Designing a minibinder against an AIG2-like domain from Spirosomataceae

The site on this gamma-glutamylcyclotransferase AIG2-like domain-containing protein poses a mixed chemical problem. Aromatic rings, which favor nonpolar company, lie beside acidic side chains, which need water or hydrogen-bond partners. Much of the site is loop, and a binder has to accommodate both kinds of chemistry at close quarters.

Target sequence: MTDLLFVYGTLMQQAANPFSEHLRQHSRYIGRGSFPGQLYLVSWYPGAVSDPAAPTNVCGEVFQLLQPDLTLPLLDEYEDTAGDTGEFIRKPVTVSILGQQKRCWVYLYNFSVEKLVHIPTGDFRPYLK

Starting design, a helical minibinder of 63 residues: QLSEKEREFRERILARAREARAEFLEAYEEGMTPEELERAVQFIPGPAVQGVLREYLEEYFAQ

Backbone model:
């Protein structure tokens, strides 16, 4: 299992909410990374799909969790993961960062994306307030 | 068509948002301003719940 977490939405450093603050306070920021896939606008927040064959990437940030047993349950609640029946499911994904490939936890969208608006850049930062 | 898990998720989110709405309206009766309530939404876990809760508050204060 990994102690790395990749975030691409409301948990990024630019986001100002209690859950992103918890992440920043209980982790070490590693840098920006990406993985092959697509990013969608779900509502006011995004959802990502992992697709190793994709020509596009999901862009985000990698954190090393100082206390995974404290932080992951809190973020699982925030992301409404509920095992495999929630809107997001937490899975390991190979992320490209700083010229390396690393296995990171990622909250992936767990429902159909057919009717969602695609974010072609894979980068949610312009949507953050 | 929504899958069974999507329908079950939606039902959970609506129930959680209604519960939060009741708590927020009680806080309003105790003196919290609408602006303070809107800011407080960010402390509710779940971005989907937050979205629905914001809609409920907007509807309530638009009346």
């Amino acid at each position: 299992m990994t102690d790395l977490l990749f975030v691409y939405g409301t948990l990024m450093q630019q986001a100002a909410n209690p859950f992103s603050e918890h992440l920043r306070q209980h982790s070490r920021y590693i840098g920006r990374g990406s993985f092959p896939g697509q990013l969608y606008l779900v509502s006011w927040y995004p959802g990502a799909v992992s697709d190793p064959a994709a020509p596009t990437n999901v862009c985000g940030e990698v954190f090393q969790l100082l206390q995974p047993d404290l932080t992951l349950p809190l973020l699982d609640e925030y992301e409404d993961t509920a095992g495999d029946t929630g809107e997001f499911i937490r899975k390991p994904v190979t992320v490209s960062i700083l010229g390396q490939q690393k296995r990171c936890w990622v909250y992936l969208y767990n429902f159909s994306v057919e009717k969602l608006v695609h974010i072609p850049t894979g980068d949610f930062r312009p949507y953050l307030k | 068509q929504l899958s069974e898990k999507e329908r079950e998720f939606r039902e959970r989110i609506l129930a959680r948002a209604r519960e939060a709405r009741a708590e927020f309206l009680e806080a309003y009766e105790e003196g919290m301003t609408p602006e303070e309530l809107e800011r407080a939404v960010q402390f509710i876990p779940g971005p989907a719940v937050q979205g629905v809760l914001r809609e409920y508050l907007e509807e309530y204060f638009a009346q």

All structures and binding effects here are computed predictions, not measurements.

At the start, the binder's first helix lays K5, E6 and F9 against target F111, while R16 forms a salt bridge with target D80. Binder Q42 and F43, in the second helix, meet target P18. The following loop and the start of the third helix face target F19, W44, Y45, E77 and Y78. Each design makes one swap in the template, meaning the best design so far, and is compared with it.

What does P47M do at the start of the binder's third helix?

Result: The modelled interface deteriorates sharply. P47 rests against target W44, Y45 and Y78 and makes a backbone hydrogen bond to W44, but the methionine version cannot be placed reliably. Proline's rigidity may help shape this turn in the starting design, which remains the template.

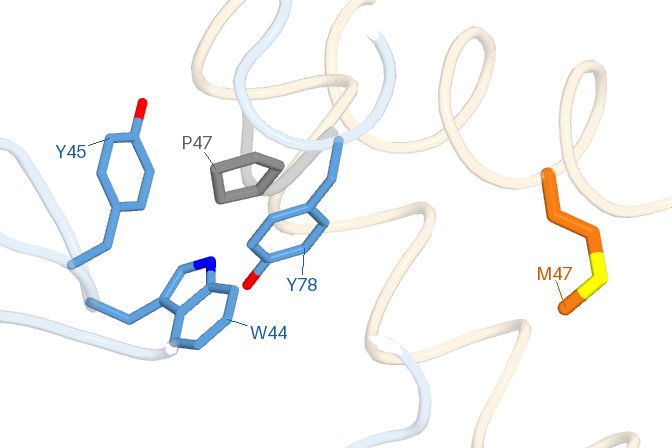
P47M laid onto the earlier pose near target W44, Y45 and Y78, with the old side chain gray, the new one orange and target residues blue. These views use one predicted model apiece and draw its polar contacts as dashes; a bond that most other predictions lack is treated as absent in the text.

How does F9Q fare in the first helix?

Result: The predicted effect is strongly negative. F9 lies against target D80, E87 and F111, and with glutamine no dependable binding arrangement emerges. A flexible polar amide probably cannot replace the broad surface of the ring.

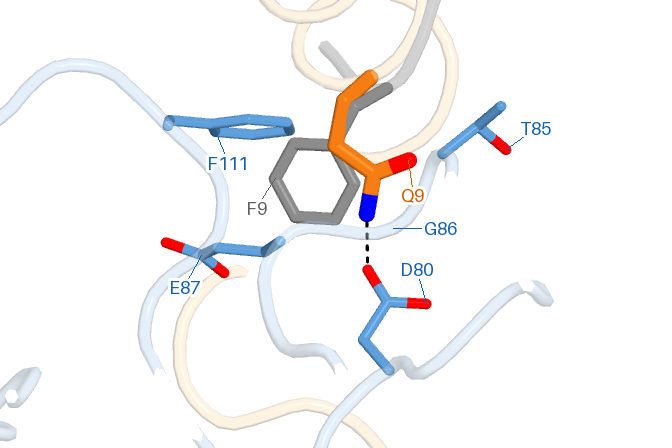
F9Q beside target D80, E87 and F111.

What happens with G46S, in the loop before the third helix?

Result: The modelled interface improves. Serine keeps glycine's backbone hydrogen bond with the backbone of target Y78 and adds a hydrogen bond to target D80. A small hydroxyl is a natural partner for a carboxylate, which plausibly explains the gain. G46S enters the template.

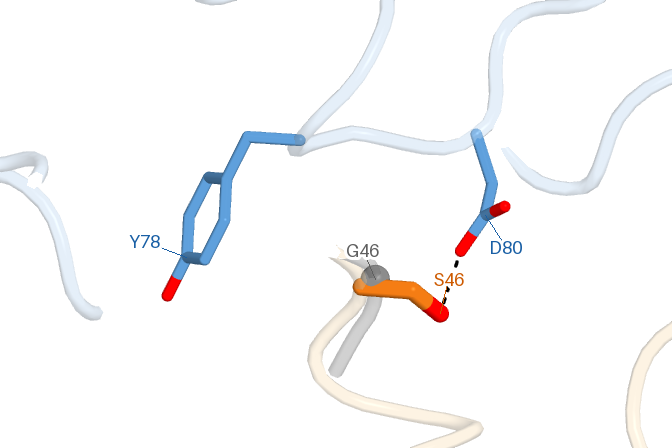
G46S with target Y78 and D80.

What follows from F9D?

Result: The modelled interface deteriorates badly, and the binder's position becomes uncertain. Aspartate removes the ring from target F111 and would put negative charge near target D80 and E87. Since neutral glutamine also fails, loss of the large nonpolar side chain is the likely common cause.

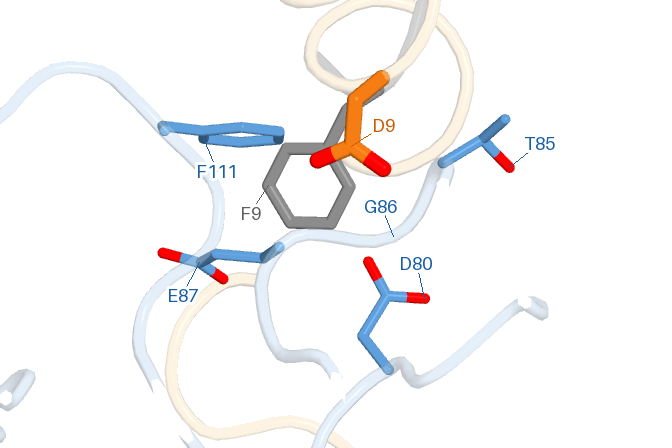
F9D near target D80, E87 and F111.

How does the third helix respond to A48V?

Result: The predicted effect is large and negative. A48 sits against target Y45, whereas the valine design finds no trustworthy placement. Valine branches close to the backbone, so it may crowd this spot, and it also suits a helix less well than alanine.

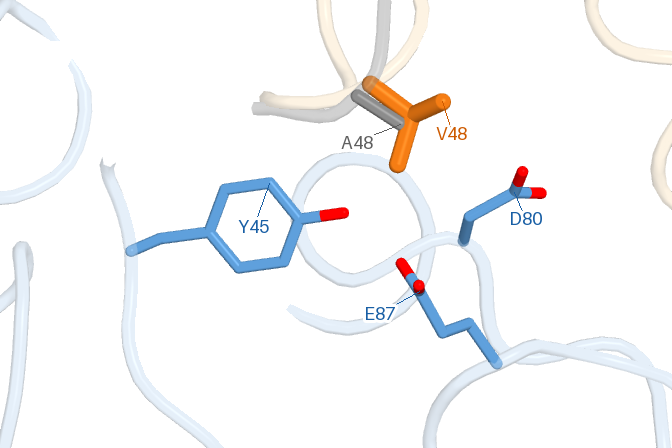
A48V with target Y45, D80 and E87.

What comes of K5W, near the binder's N-terminus?

Result: The modelled interface deteriorates severely. In this template K5 lies along target T85 and F111, and tryptophan leaves the docking unresolved. Its bulky, rigid rings may not fit where a slender lysine can bend.

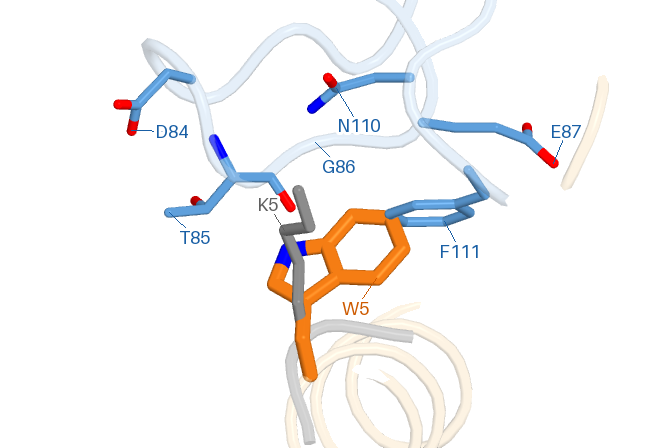
K5W laid onto the earlier pose near target T85, N110 and F111.

What is the effect of I13L, midway along the first helix?

Result: The predicted effect is positive. I13 only grazes target D80, and L13 has no lasting contact with the target, so the contacts do not explain the gain. Leucine favors helices more than isoleucine and may settle the binder's own fold. The template now carries G46S and I13L.

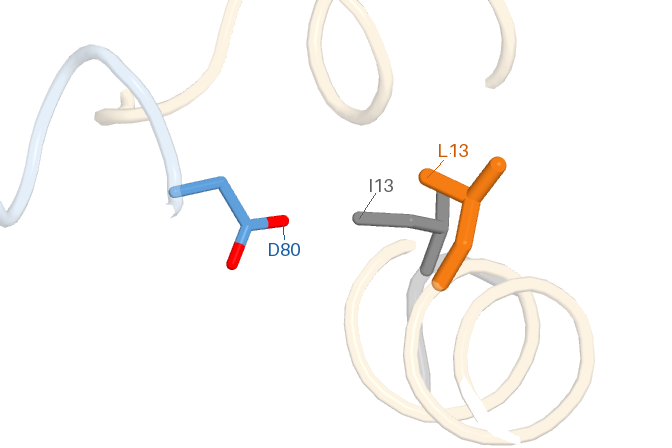
I13L and target D80.

How does E6N play out in the first helix?

Result: The modelled interface deteriorates greatly. E6 leans on target F111, and the asparagine design has no well-defined place on the target. Asparagine is shorter, uncharged and less suited to a helix, and any of these differences could matter.

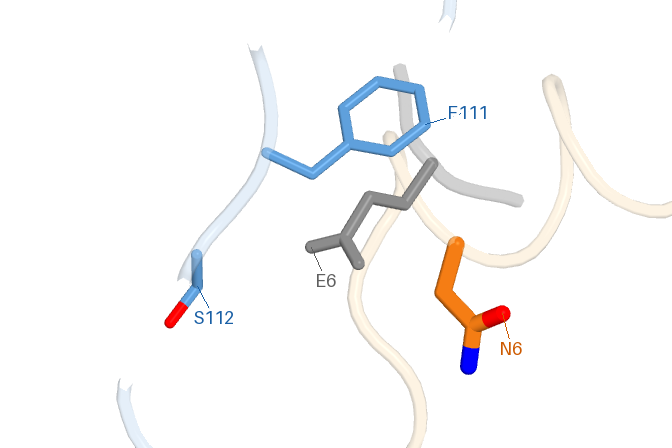
E6N laid onto the earlier pose beside target F111 and S112.

What does R21Y do, farther along the same helix?

Result: The predicted effect is neutral. Neither side chain holds a contact with the target, which probably explains the tolerance. Elsewhere, binder K5 gains a hydrogen bond to target N110 and binder R12 a salt bridge with target D80, without net benefit. The template keeps R21.

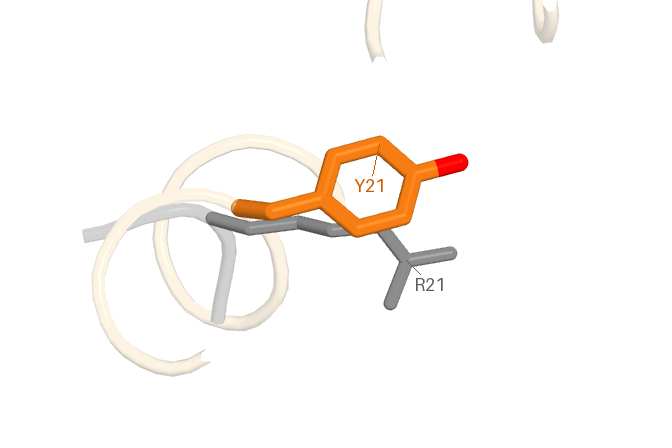
R21Y, with no target residue near enough to be drawn.

What does P47M do in the template carrying G46S and I13L?

Result: The modelled interface improves greatly. Methionine keeps proline's contacts with target W44, Y45 and Y78, including the backbone hydrogen bond to W44, and extends to target E79 and F88. Its backbone also hydrogen bonds to target D80 and the backbone of Y78. A long, flexible, nonpolar side chain suits this aromatic cluster, and replacing proline frees a backbone NH to act as a donor.

The surrounding contacts shift too. Binder S46 gives up its backbone bond with target Y78 and bonds to D80 in this arrangement, while binder A48 trades its contact with target Y45 for a backbone hydrogen bond to D80. Binder K5 leaves target T85.

The same swap is strongly negative in the starting design, so its predicted value depends on context. The neighboring serine may be what prepares the loop, but no design separates its part from that of L13. P47M joins both in the template.

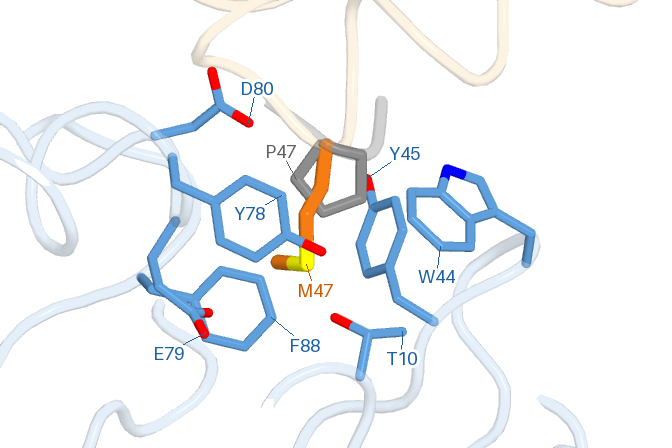
P47M among target W44, Y45, Y78, E79, D80 and F88.

How does E6V compare with this template?

Result: The predicted effect is heavily negative. Valine still touches target F111, but binder K5 moves off F111 and onto target T85. Touching the ring from position 6 is evidently not enough. Both valine and asparagine lack glutamate's length, charge and helical preference, and these designs cannot tell which matters most.

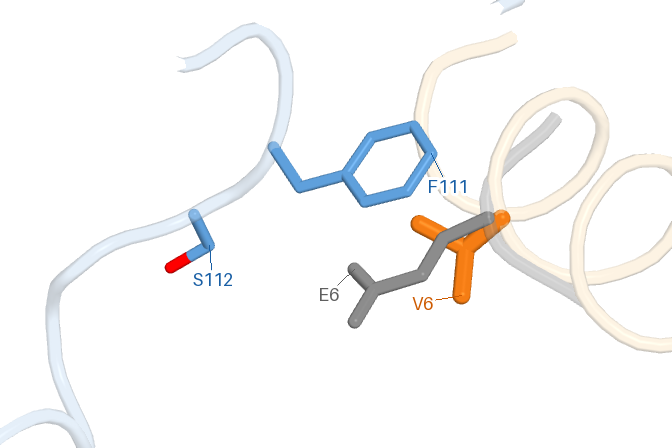
E6V next to target F111 and S112.

What happens with R54G in the third helix?

Result: The modelled interface deteriorates steeply, with no credible placement of the binder. R54 merely brushes target W44, so the lost contact hardly accounts for this. Glycine may instead loosen the helix that presents binder M47 and Q50 to the target.

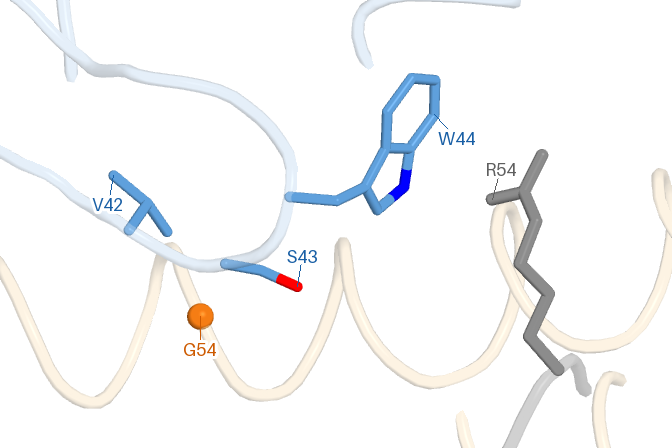
R54G laid onto the earlier pose near target V42, S43 and W44.

How does F43M fare in the second helix?

Result: The modelled interface is essentially unchanged. Methionine covers target P18 as phenylalanine does, suggesting that this contact needs no aromatic ring. The template retains F43.

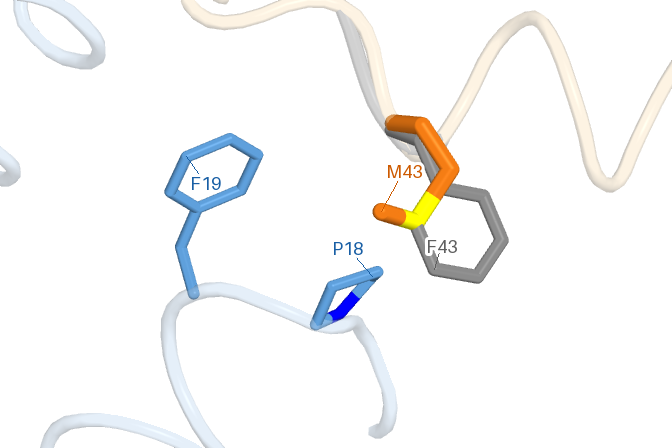
F43M with target P18 and F19.

What does S46Y do in the loop?

Result: The predicted effect is sharply negative. S46 hydrogen bonds to target D80, and with tyrosine the complex has no reliable arrangement. Tyrosine also has a hydroxyl, but carries it on a large ring that probably overshoots the carboxylate and crowds the loop.

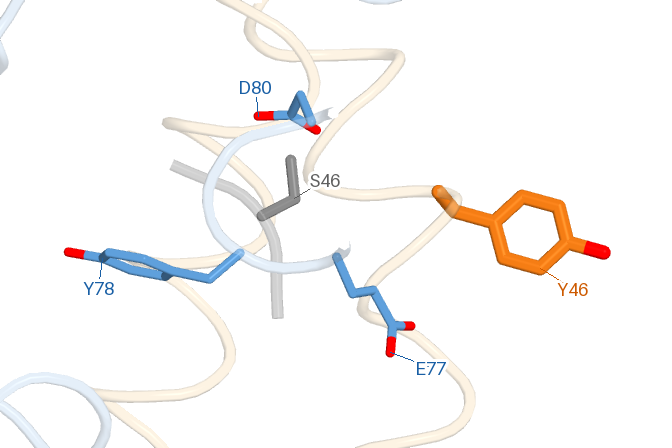
S46Y laid onto the earlier pose by target E77, Y78 and D80.

What comes of K5T?

Result: The predicted effect is about nil. In this template K5 hydrogen bonds to target N110, including its backbone, and rests on target F111. Threonine gives these up and touches target T85 instead. Lysine's contacts therefore look dispensable, consistent with bulk being tryptophan's problem here. K5 stays in the template.

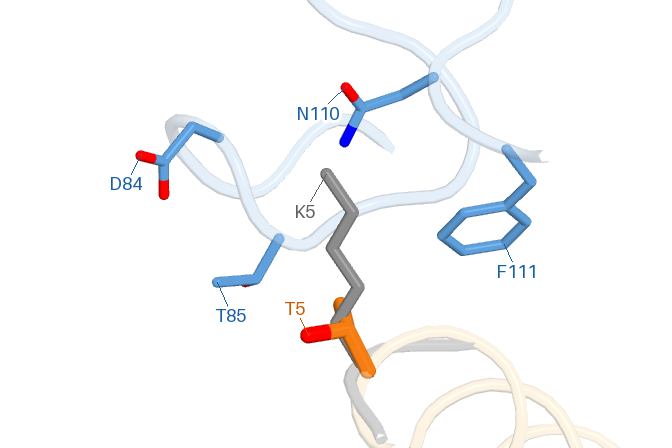
K5T near target T85, N110 and F111.

How does the second helix respond to F43H?

Result: The modelled interface holds steady. Histidine's smaller, more polar ring still lies against target P18. Together with methionine, it suggests that this position needs only a side chain able to cover the proline. The swap is not carried forward.

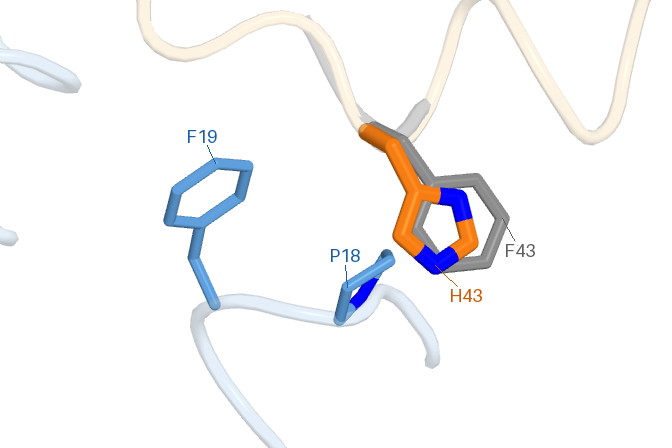
F43H beside target P18 and F19.

What follows from G51A in the third helix?

Result: The predicted effect is negligible. G51 skims target W44, and alanine lightly touches both W44 and target S43. There seems to be room for a methyl group but little to gain from it, and the template keeps glycine.

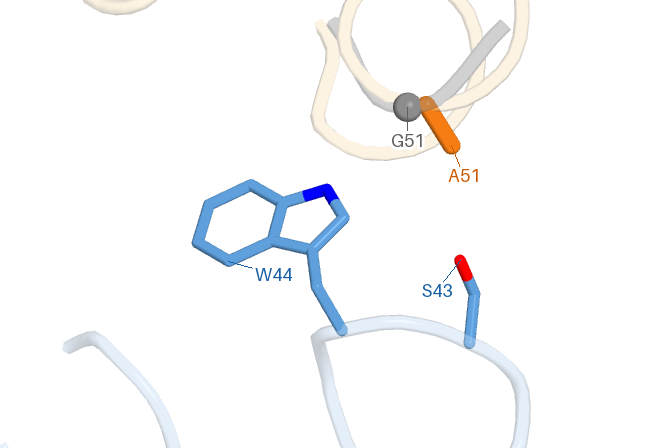
G51A with target S43 and W44.

What is the effect of S46A?

Result: The modelled interface deteriorates markedly, leaving the binder's placement in doubt. Alanine lacks the hydroxyl with which serine can bond to target D80, and it is too small for crowding to be a likely cause. Taken with glycine and tyrosine, this suggests that the position favors a hydrogen-bond donor at short reach.

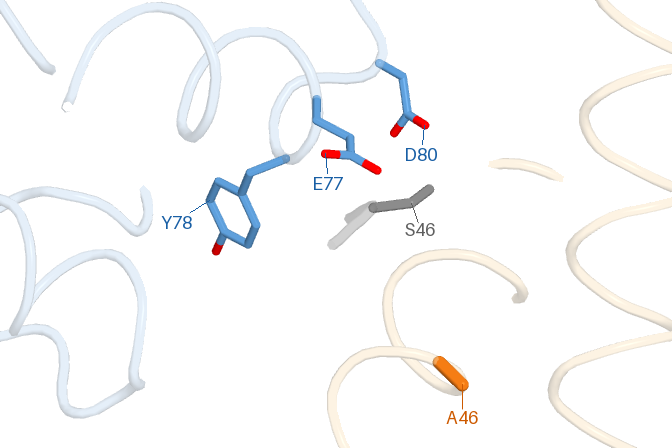
S46A laid onto the earlier pose near target E77, Y78 and D80.

And what does G51P do?

Result: The predicted effect is strongly negative. The glancing contact of G51 with target W44 gives way to a complex that cannot be modelled with assurance. Because alanine is tolerated, the likely cause is proline's effect on the backbone, where it removes an NH and can kink the helix.

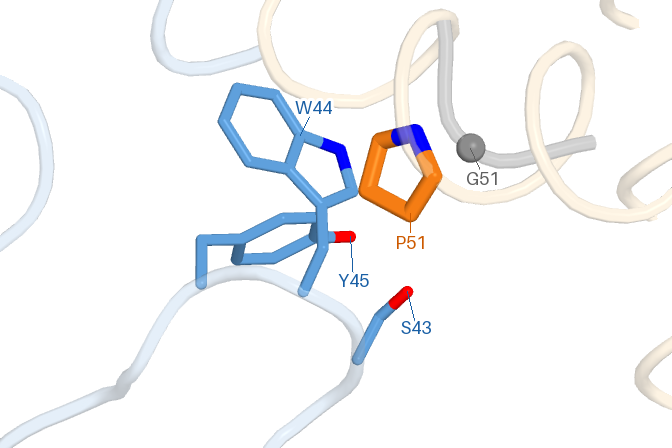
G51P laid onto the earlier pose by target S43, W44 and Y45.

The best design overall carries I13L, G46S and P47M. Its modelled interface is much better than that of the starting design and is predicted with confidence.

Final sequence: QLSEKEREFRERLLARAREARAEFLEAYEEGMTPEELERAVQFIPSMAVQGVLREYLEEYFAQ

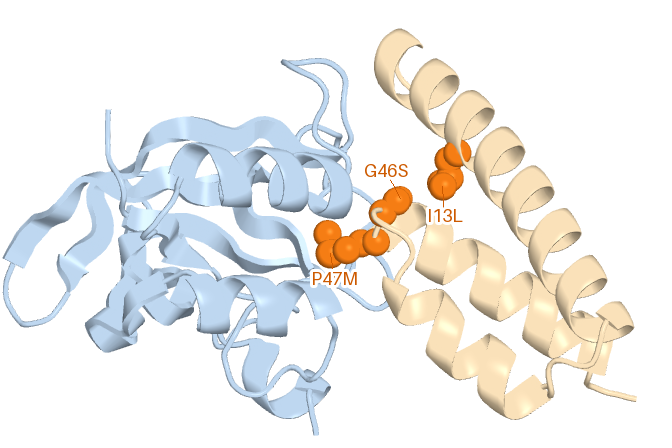
The final complex, with the target pale blue, the binder pale orange and the side chains that differ from the start as orange spheres.

The predictions favor an interface centered on binder positions 46 to 48. They favor serine at 46 to bond with target D80, methionine at 47 to reach among target W44, Y45, Y78 and F88, and a small alanine at 48, whose backbone also bonds to D80. Methionine helps only in the template that already has S46 and L13.

On the first helix, the predictions favor phenylalanine at 9 and glutamate at 6 against target F111, and leucine at 13, perhaps for the fold. Binder R16, Q42, P45 and Q50 keep their contacts but are never varied. There is some latitude elsewhere: position 5 accepts threonine, 21 tyrosine, 43 methionine or histidine, and 51 alanine.

The predictions argue against polar replacements for F9, short replacements for E6, tryptophan at 5, valine at 48, and either removing the hydroxyl at 46 or carrying it on a large ring. They also disfavor proline at 51 and glycine at 54, where an intact helix appears to matter even though the side chains scarcely meet the target.